Substitutions in a minibinder against a DDE-type integrase/transposase/recombinase

The target was a DDE-type integrase/transposase/recombinase from Bacilli, or possibly one domain of it: KKFKPGYSLSDHINRKNLIQTEPTKKNKVWSTDITYIPTQQGRDYLSTIMDRYTKKVIAWDLGKRMTVELVQKTLNKAIKSQDYPEAVILHSDQGSQYTSLEYEELLKYYGMTHSFSR

The starting design was an 88-residue minibinder: MKIIILMVNEETNQVLVAVKNDDGTYSLRSFDFDEDGNPENPSTSGGTYSEEDIKEMKDDFRKDLGAFEFDEDDKEIIELVKEVLKKQ

Predicted structure:
Amino acid sequence: KKFKPGYSLSDHINRKNLIQTEPTKKNKVWSTDITYIPTQQGRDYLSTIMDRYTKKVIAWDLGKRMTVELVQKTLNKAIKSQDYPEAVILHSDQGSQYTSLEYEELLKYYGMTHSFSR
Amino acid sequence: MKIIILMVNEETNQVLVAVKNDDGTYSLRSFDFDEDGNPENPSTSGGTYSEEDIKEMKDDFRKDLGAFEFDEDDKEIIELVKEVLKKQ
């Protein structure tokens, strides 16, 4: 079951799914998500970014908490590893880590467009 | 020291491993290696896992995360991880 973080008020009304067809080459559409990993003491979190064309994870980070910093680190790694591609669409759920002002500013900095699942 | 490789990405130079603790449980460790083999931004799981949990996780990662074909017994990766762990 997915943990639902707090709601970001500033951007929720303009969040739409922008994926109408699957991409035809790599570095056009990326998906990001946090995998909740149960442990004997609670949960660990694995932040991932996956290329929707290749279906491969292109970056990840392991964390003890589901934070904006965790998902920012993963995005920075993905961008660097692909040599700073232009105009990538990033698809995520509407978790508070992805709707935060800090994350949206980072996407804008990289020239990315944010697509949201429902 | 027992180390199980869970995920490798050669483009990011990232490795995710399970490391067996003295009490028989496992912890997860993630390493970003630079060109010289030095770790950057290492991370460690908050909790521990049974061997059975690790087996299930390995299968799940291959199915759910588009697992790469990698050699689970890659000696270079295991040795790099061991070197980092010895310094801690």

The site centred on a target strand running from Lys55 to Leu62. Binder residues Met7, Asn9, Gln14, Leu16 and Ser30 surrounded its Trp60, while the binder's Phe61 and Leu65 covered a largely nonpolar patch of target Leu46, Thr48 and Val57. At one edge, a binder loop from Gly46 to Tyr49 hydrogen-bonded to target Gln40, Gln41 and Asp44.

All structures and binding effects here were predicted by a model, and experiments might show otherwise. Each mutant was made from, and compared with, the working design, meaning the best one up to that point.

1. G47K was predicted to bind worse. The binder's glycine had hydrogen-bonded to target Asp44 through its backbone. Lysine formed a salt bridge there instead and lay against target Thr39, Gln41 and Gly42, while binder Thr48 lost its bonds to target Gln40. These changes did not establish the cause, but a new charge pair was no guarantee of a gain.

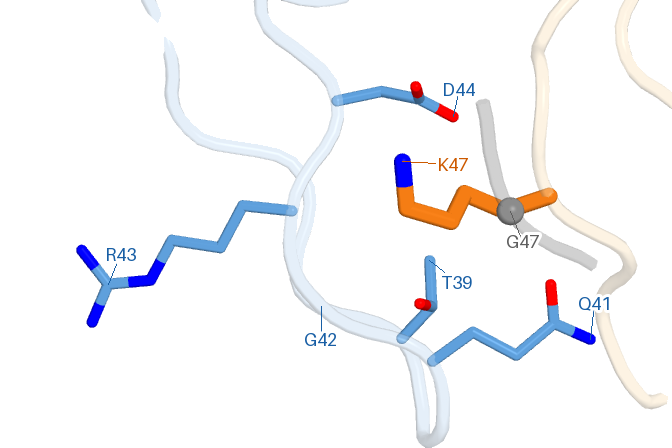
G47K beside target Thr39, Gln41 and Asp44, with the old side chain in gray, the new one in orange and target residues in blue. Each close-up shows one of several predicted models, with close polar atoms joined by dashes; a bond that most other predictions lack is treated as absent in the text.

2. With S45I+T48P+G66M, predicted affinity fell sharply. The mutant could not be placed reliably on the target, so its contacts were unknown. Binder Ser45 and Gly66 had only grazed the surface, whereas binder Thr48 had bonded to target Gln40 and Gln41. Proline, which lacks a hydroxyl and a backbone NH, may have disrupted that loop, though no substitution was tested alone.

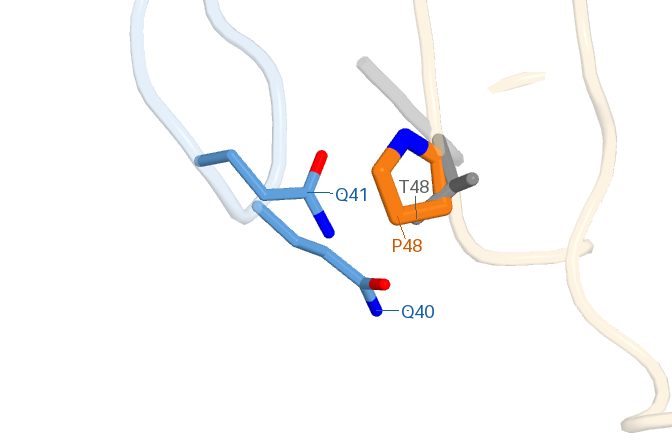
T48P near target Gln40 and Gln41, with the mutant laid onto the earlier design's pose.

3. D32W was predicted to be tolerated, without a gain, and was not kept. Tryptophan still rested on target Lys77, giving up the aspartate's salt bridge to it but removing a like charge near target Asp61. Elsewhere, binder Glu40 paired with target Lys80, and binder Glu11 lost its bond to target Gln82. Gains and losses may have cancelled.

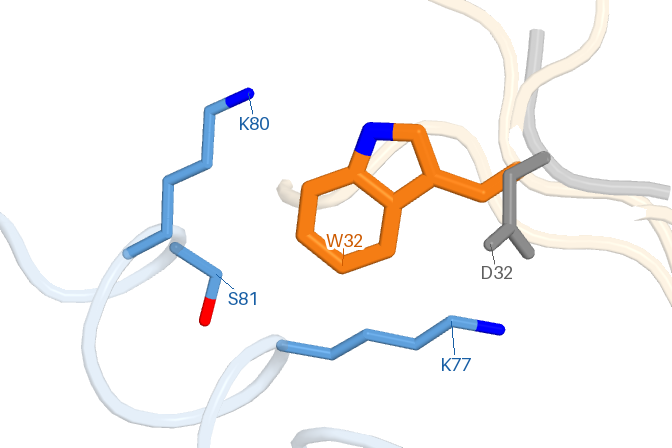
D32W with target Lys77, Lys80 and Ser81.

4. F61Y was less likely to bind, by the model. Phenylalanine on the binder's first helix had sat against target Leu46, which tyrosine only brushed, and binder Leu28 and Gly47 also lost contacts. The added hydroxyl probably suited this nonpolar patch poorly, since burying a polar group without a partner costs energy.

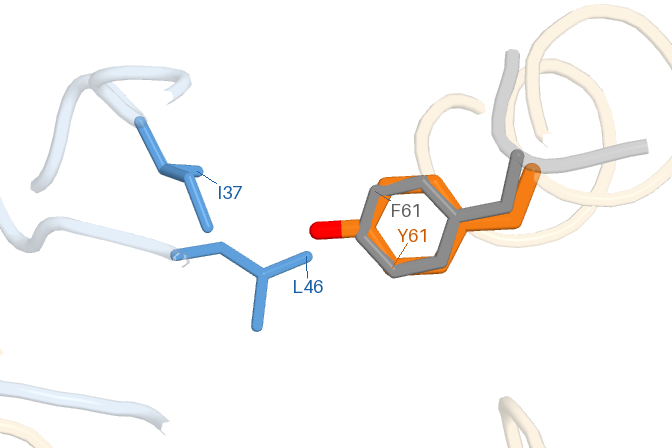
F61Y with target Ile37 and Leu46.

5. The predicted effect of G46V+G47R+F61Y was strongly negative. Binder Val46 lost the glycine's backbone bond to target Asp44, while Arg47 kept its own and spread over target Thr39, Gln41 and Gly42. Binder Tyr61 stayed against target Leu46. The drop exceeded that of F61Y alone, suggesting an added cost from replacing the flexible glycine pair.

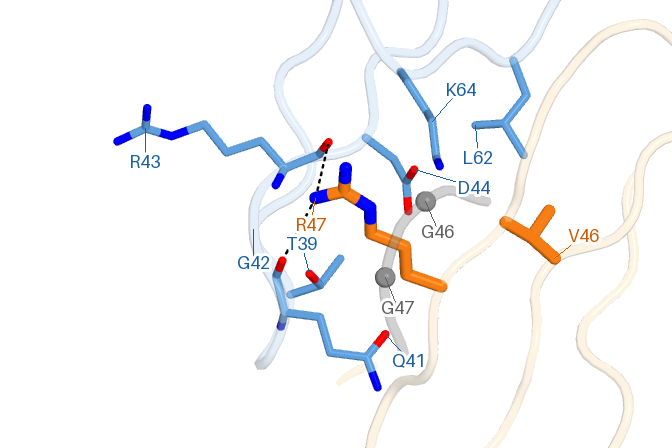
G46V and G47R among target Thr39, Gln41, Arg43 and Asp44.

6. Predicted affinity fell with E11Q+S30T+Y49F. Binder Gln11 lacked the glutamate's hydrogen bond to target Gln82, and Thr30 preserved the bond to target Trp60. Binder Phe49 still covered target Ile37 and Thr39 but had no hydroxyl for Asp44. The lost polar contacts may have mattered, although the three effects could not be separated.

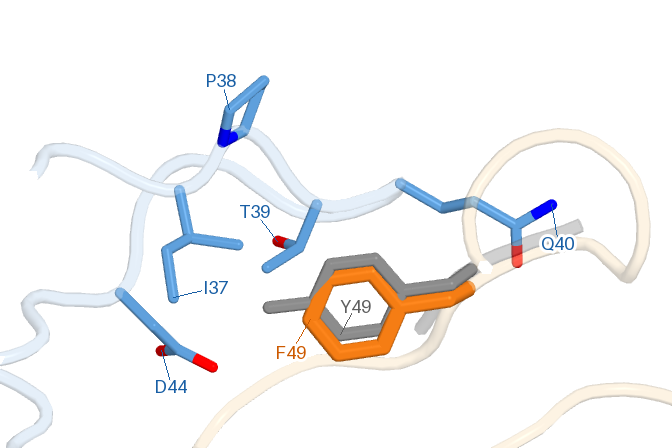
Y49F with target Ile37, Thr39 and Asp44.

7. T12S was predicted to bind better and became the working design. Threonine in this binder loop had leaned on target Ala59 and Ser81, whereas serine hydrogen-bonded to the backbone of target Ile58. Shedding the methyl group perhaps let the hydroxyl turn toward the target strand.

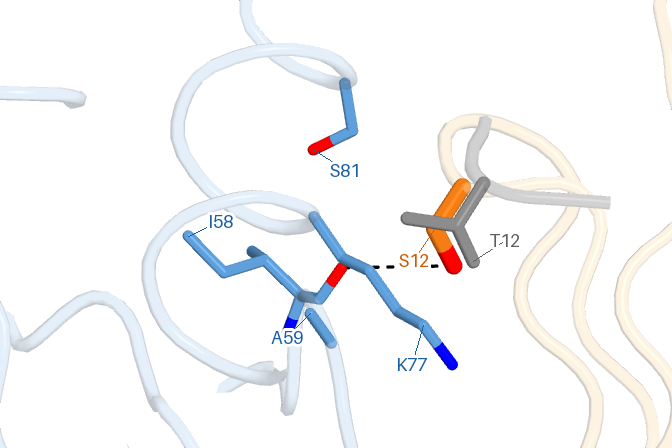
T12S with target Ile58, Ala59 and Ser81.

8. P42T+D64K+L65F raised predicted affinity, and all three substitutions were carried forward. Binder Leu65 had contacted target Thr48 in the working design, and phenylalanine also reached Leu46, Met50 and Val57. Binder Lys64 bonded to target Thr35, where aspartate had merely skimmed target Met50. Position 42 made no lasting contact either way. Fuller coverage of the nonpolar patch was a plausible contributor, but it was not isolated.

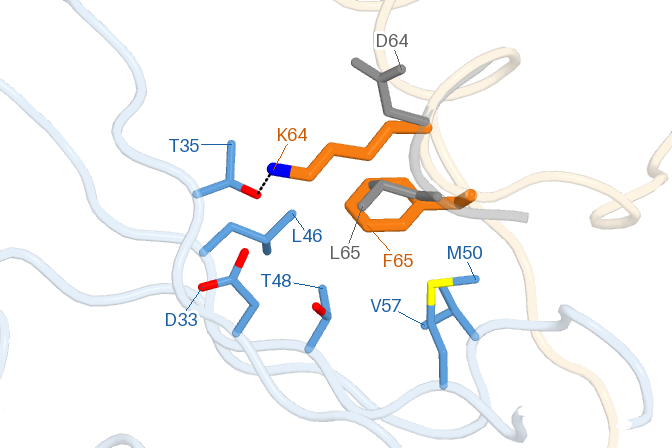
L65F and D64K with target Thr35, Leu46, Thr48, Met50 and Val57.

9. N9I+Q14I+G46W was far less likely to bind, by the model. Both isoleucines stayed against target Trp60, but the hydrogen bonds from binder Asn9 and Gln14 to the target backbone, at Val57 and Trp60, disappeared. Binder Trp46 added contact with target Gln41, Gly42, Arg43 and Lys64. Lost backbone recognition or strain in the glycine loop could have outweighed the extra surface.

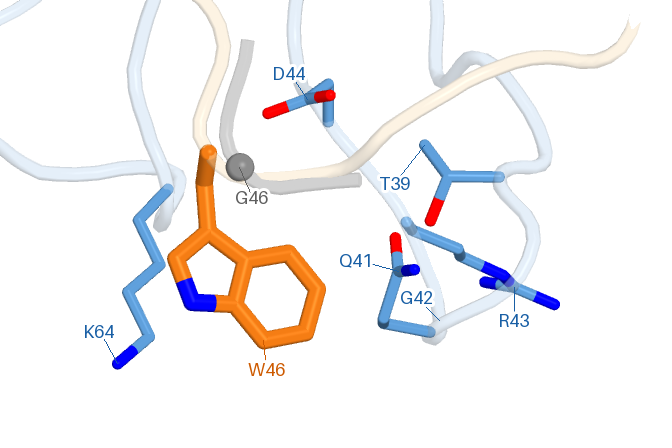
G46W with target Gln41, Gly42, Arg43, Asp44 and Lys64.

10. Q14R+V15T+F61Y was predicted to be severely damaging. Binder Arg14 traded the glutamine's bond to the backbone of target Trp60 for one to that of Lys77, bringing two positive side chains close. Binder position 15 remained marginal, and Tyr61 still met target Leu46. Repulsion may have compounded the penalty already seen for F61Y.

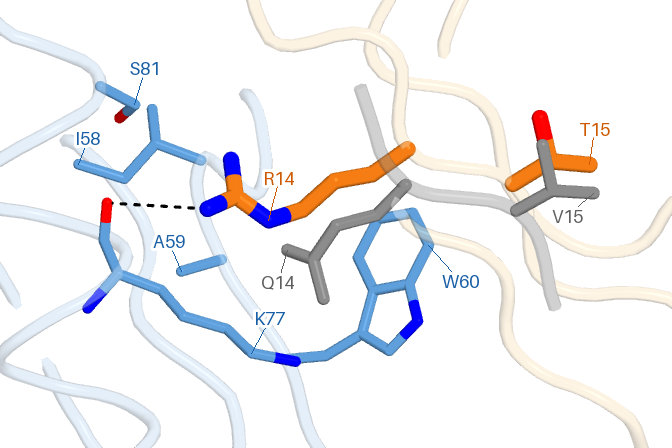
Q14R and V15T with target Trp60 and Lys77.

11. For L28F the predicted effect was negative. Leucine on the binder's third strand had rested against target Leu62, and phenylalanine met target Ile37 instead. Both side chains were hydrophobic, so the ring's size or shape was the likelier problem.

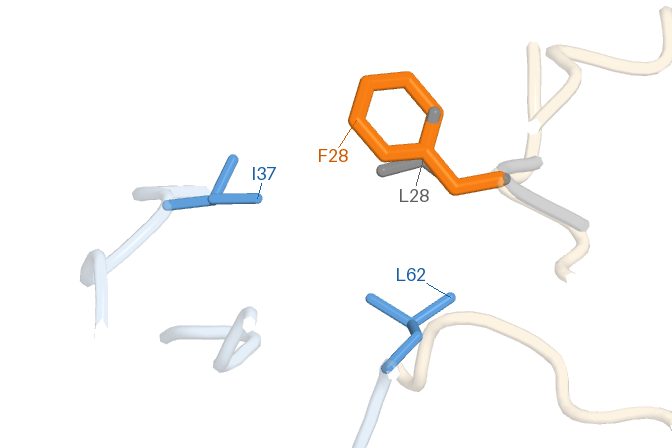
L28F with target Ile37 and Leu62.

12. D53E left predicted affinity about level and was set aside. Neither acid on the binder's first helix held a steady contact with the target. Binder Thr48 lost its hydrogen bonds to target Gln40, which suggested that they contributed little and were unlikely to explain the result for G47K.

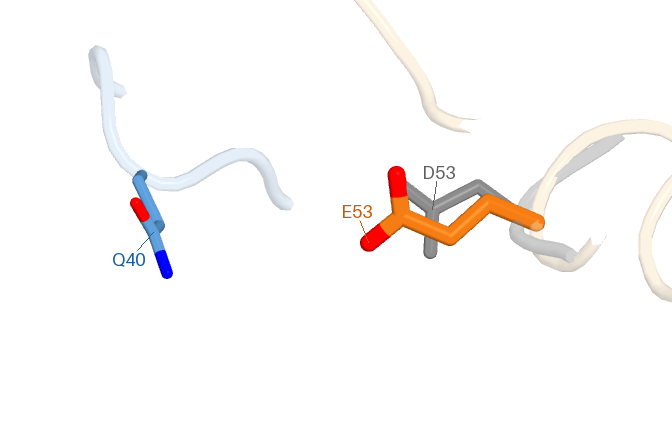
D53E with target Gln40.

13. S43R+Y49H+K64Q was predicted to bind about as well as the working design, which stayed unchanged. Binder Arg43, replacing a barely engaged serine, paired with target Asp61 but approached the like charge of Lys73. Binder His49 bonded to the backbone of target Pro38 rather than to Asp44, and Gln64 kept the bond to target Thr35. That bond evidently needed no charge, though opposing effects could have been hidden in the combination.

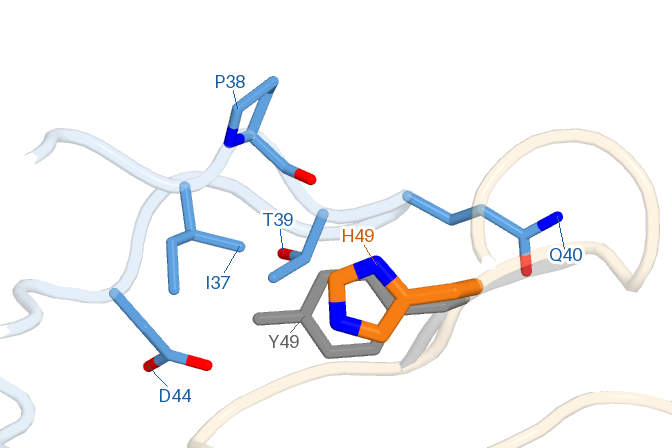
Y49H with target Ile37, Pro38, Thr39 and Asp44.

14. The predicted effect of E11P was neutral, and it was not retained. In the working design, binder Glu11 formed a salt bridge with target Lys26, whereas proline only grazed target Ser81 and Gln82. The charge pair was perhaps worth little, as is common where water competes for both partners.

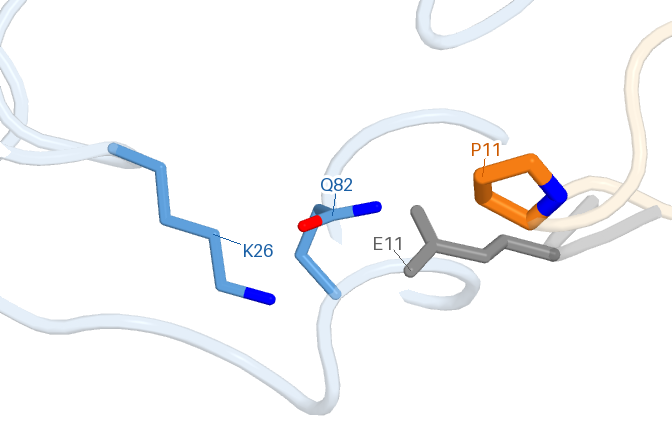
E11P with target Lys26 and Gln82.

15. G47H was about equally likely to bind, by the model, so glycine stayed. Histidine kept the backbone bond to target Asp44 and lay along target Thr39, Gln41, Gly42 and Arg43, while binder Thr48 lost bonds to target Gln40 and Gln41. The position could therefore accept a large side chain, and bulk alone seemed not to explain lysine's result.

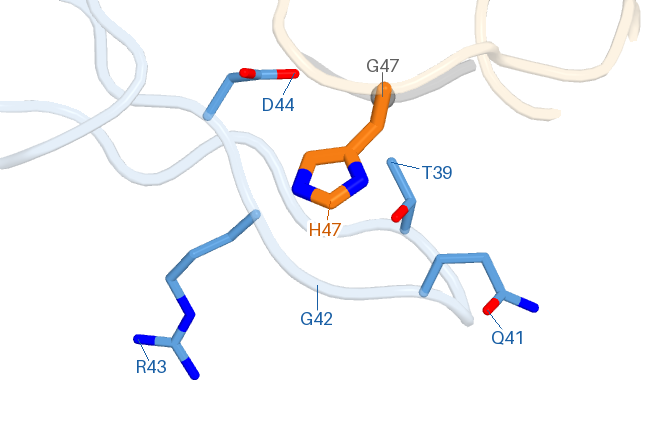
G47H with target Thr39, Gln41, Gly42, Arg43 and Asp44.

16. F68N was predicted to be advantageous and joined the working design. Phenylalanine in this binder loop had lain against target Lys56 and Trp60. Asparagine contacted target Lys56 and Val57 and hydrogen-bonded to the Val57 backbone, while binder Met7 and Ala67 gained contacts with target Val57 and Lys55, respectively. A small amide probably matched the strand's exposed backbone better than a ring could.

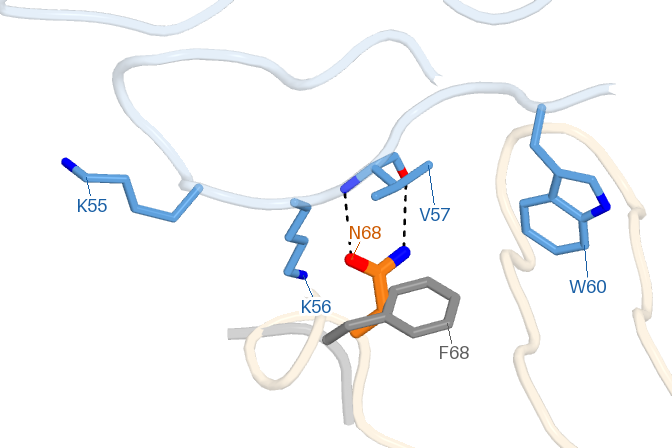
F68N with target Lys55, Lys56, Val57 and Trp60.

17. With Q14L, predicted affinity hardly moved, and glutamine was kept. Leucine lost the bond to the backbone of target Trp60 but nestled against Ala59 and Trp60, and binder Ser12 gained bonds to target Ile58 and Ser81, possibly compensating. Losing the glutamine's bond was thus unlikely, by itself, to explain mutants 9 and 10.

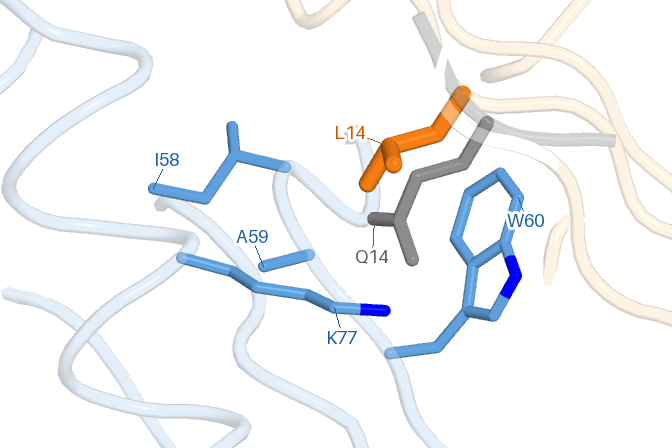
Q14L with target Ile58, Ala59 and Trp60.

18. N68V was predicted to bind worse. Valine could not make the asparagine's side-chain bond to target Val57 and scarcely reached Lys56. Binder Met7 and Ala67 lost contacts too, and new backbone-directed bonds from binder Ser12 and Phe65 apparently did not make up the difference. This supported the inference that position 68 benefited from the amide, beyond simply being smaller than phenylalanine.

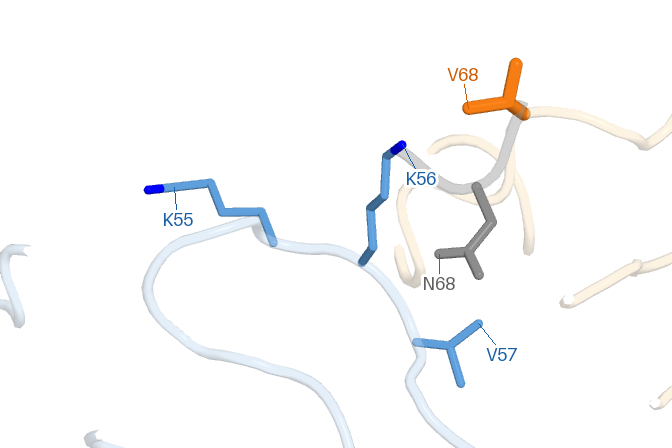
N68V with target Lys55, Lys56 and Val57.

19. V84A was predicted to be tolerated, with no advantage, and was not adopted. This position on the binder's second helix had no steady target contact with either side chain, which probably explained the indifference.

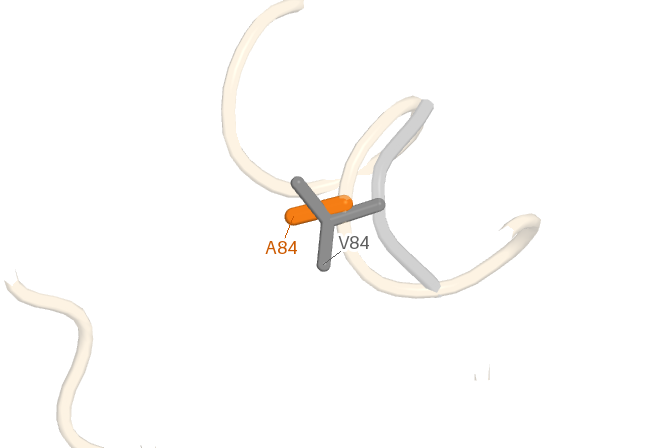
V84A, with no target residue close enough to be drawn.

The best design overall was mutant 16, carrying T12S+P42T+D64K+L65F+F68N. It had a confidently modelled interface and was predicted to bind far better than the start.

Its sequence was: MKIIILMVNEESNQVLVAVKNDDGTYSLRSFDFDEDGNPENTSTSGGTYSEEDIKEMKDDFRKKFGANEFDEDDKEIIELVKEVLKKQ

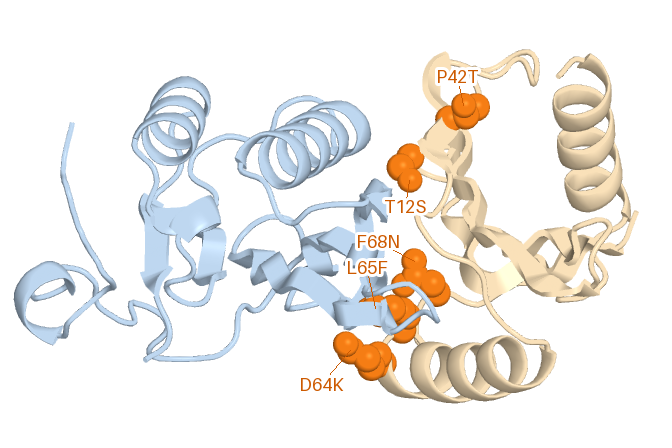
The whole final complex, with the target in pale blue, the binder in pale orange and side chains that differ from the start as orange spheres.

The predictions favored a binder that enclosed target Trp60, using Met7, Asn9, Gln14, Leu16 and Ser30, and offered small polar side chains to the neighbouring target backbone. Asparagine at binder position 68 bonded to target Val57, as did binder Asn9. Serine was preferred to threonine at position 12, although its bond to target Ile58 did not persist in the final model. Over the target patch of Leu46, Thr48, Met50 and Val57, the favored design placed phenylalanines at binder positions 61 and 65, with a hydrogen-bond donor at 64 for target Thr35, though the gains at 64 and 65 came only in combination. Leucine at binder position 28 suited target Leu62.

The predictions argued against tyrosine at binder position 61, phenylalanine at 28, lysine at 47, and valine or phenylalanine at 68. Larger residues at 46, proline at 48, isoleucine at 9 and arginine at 14 were suspect, but appeared only alongside other substitutions. Keeping the binder's Gly46 to Tyr49 loop against target Asp44 was the safer choice, and no mutant that added a salt bridge improved predicted binding.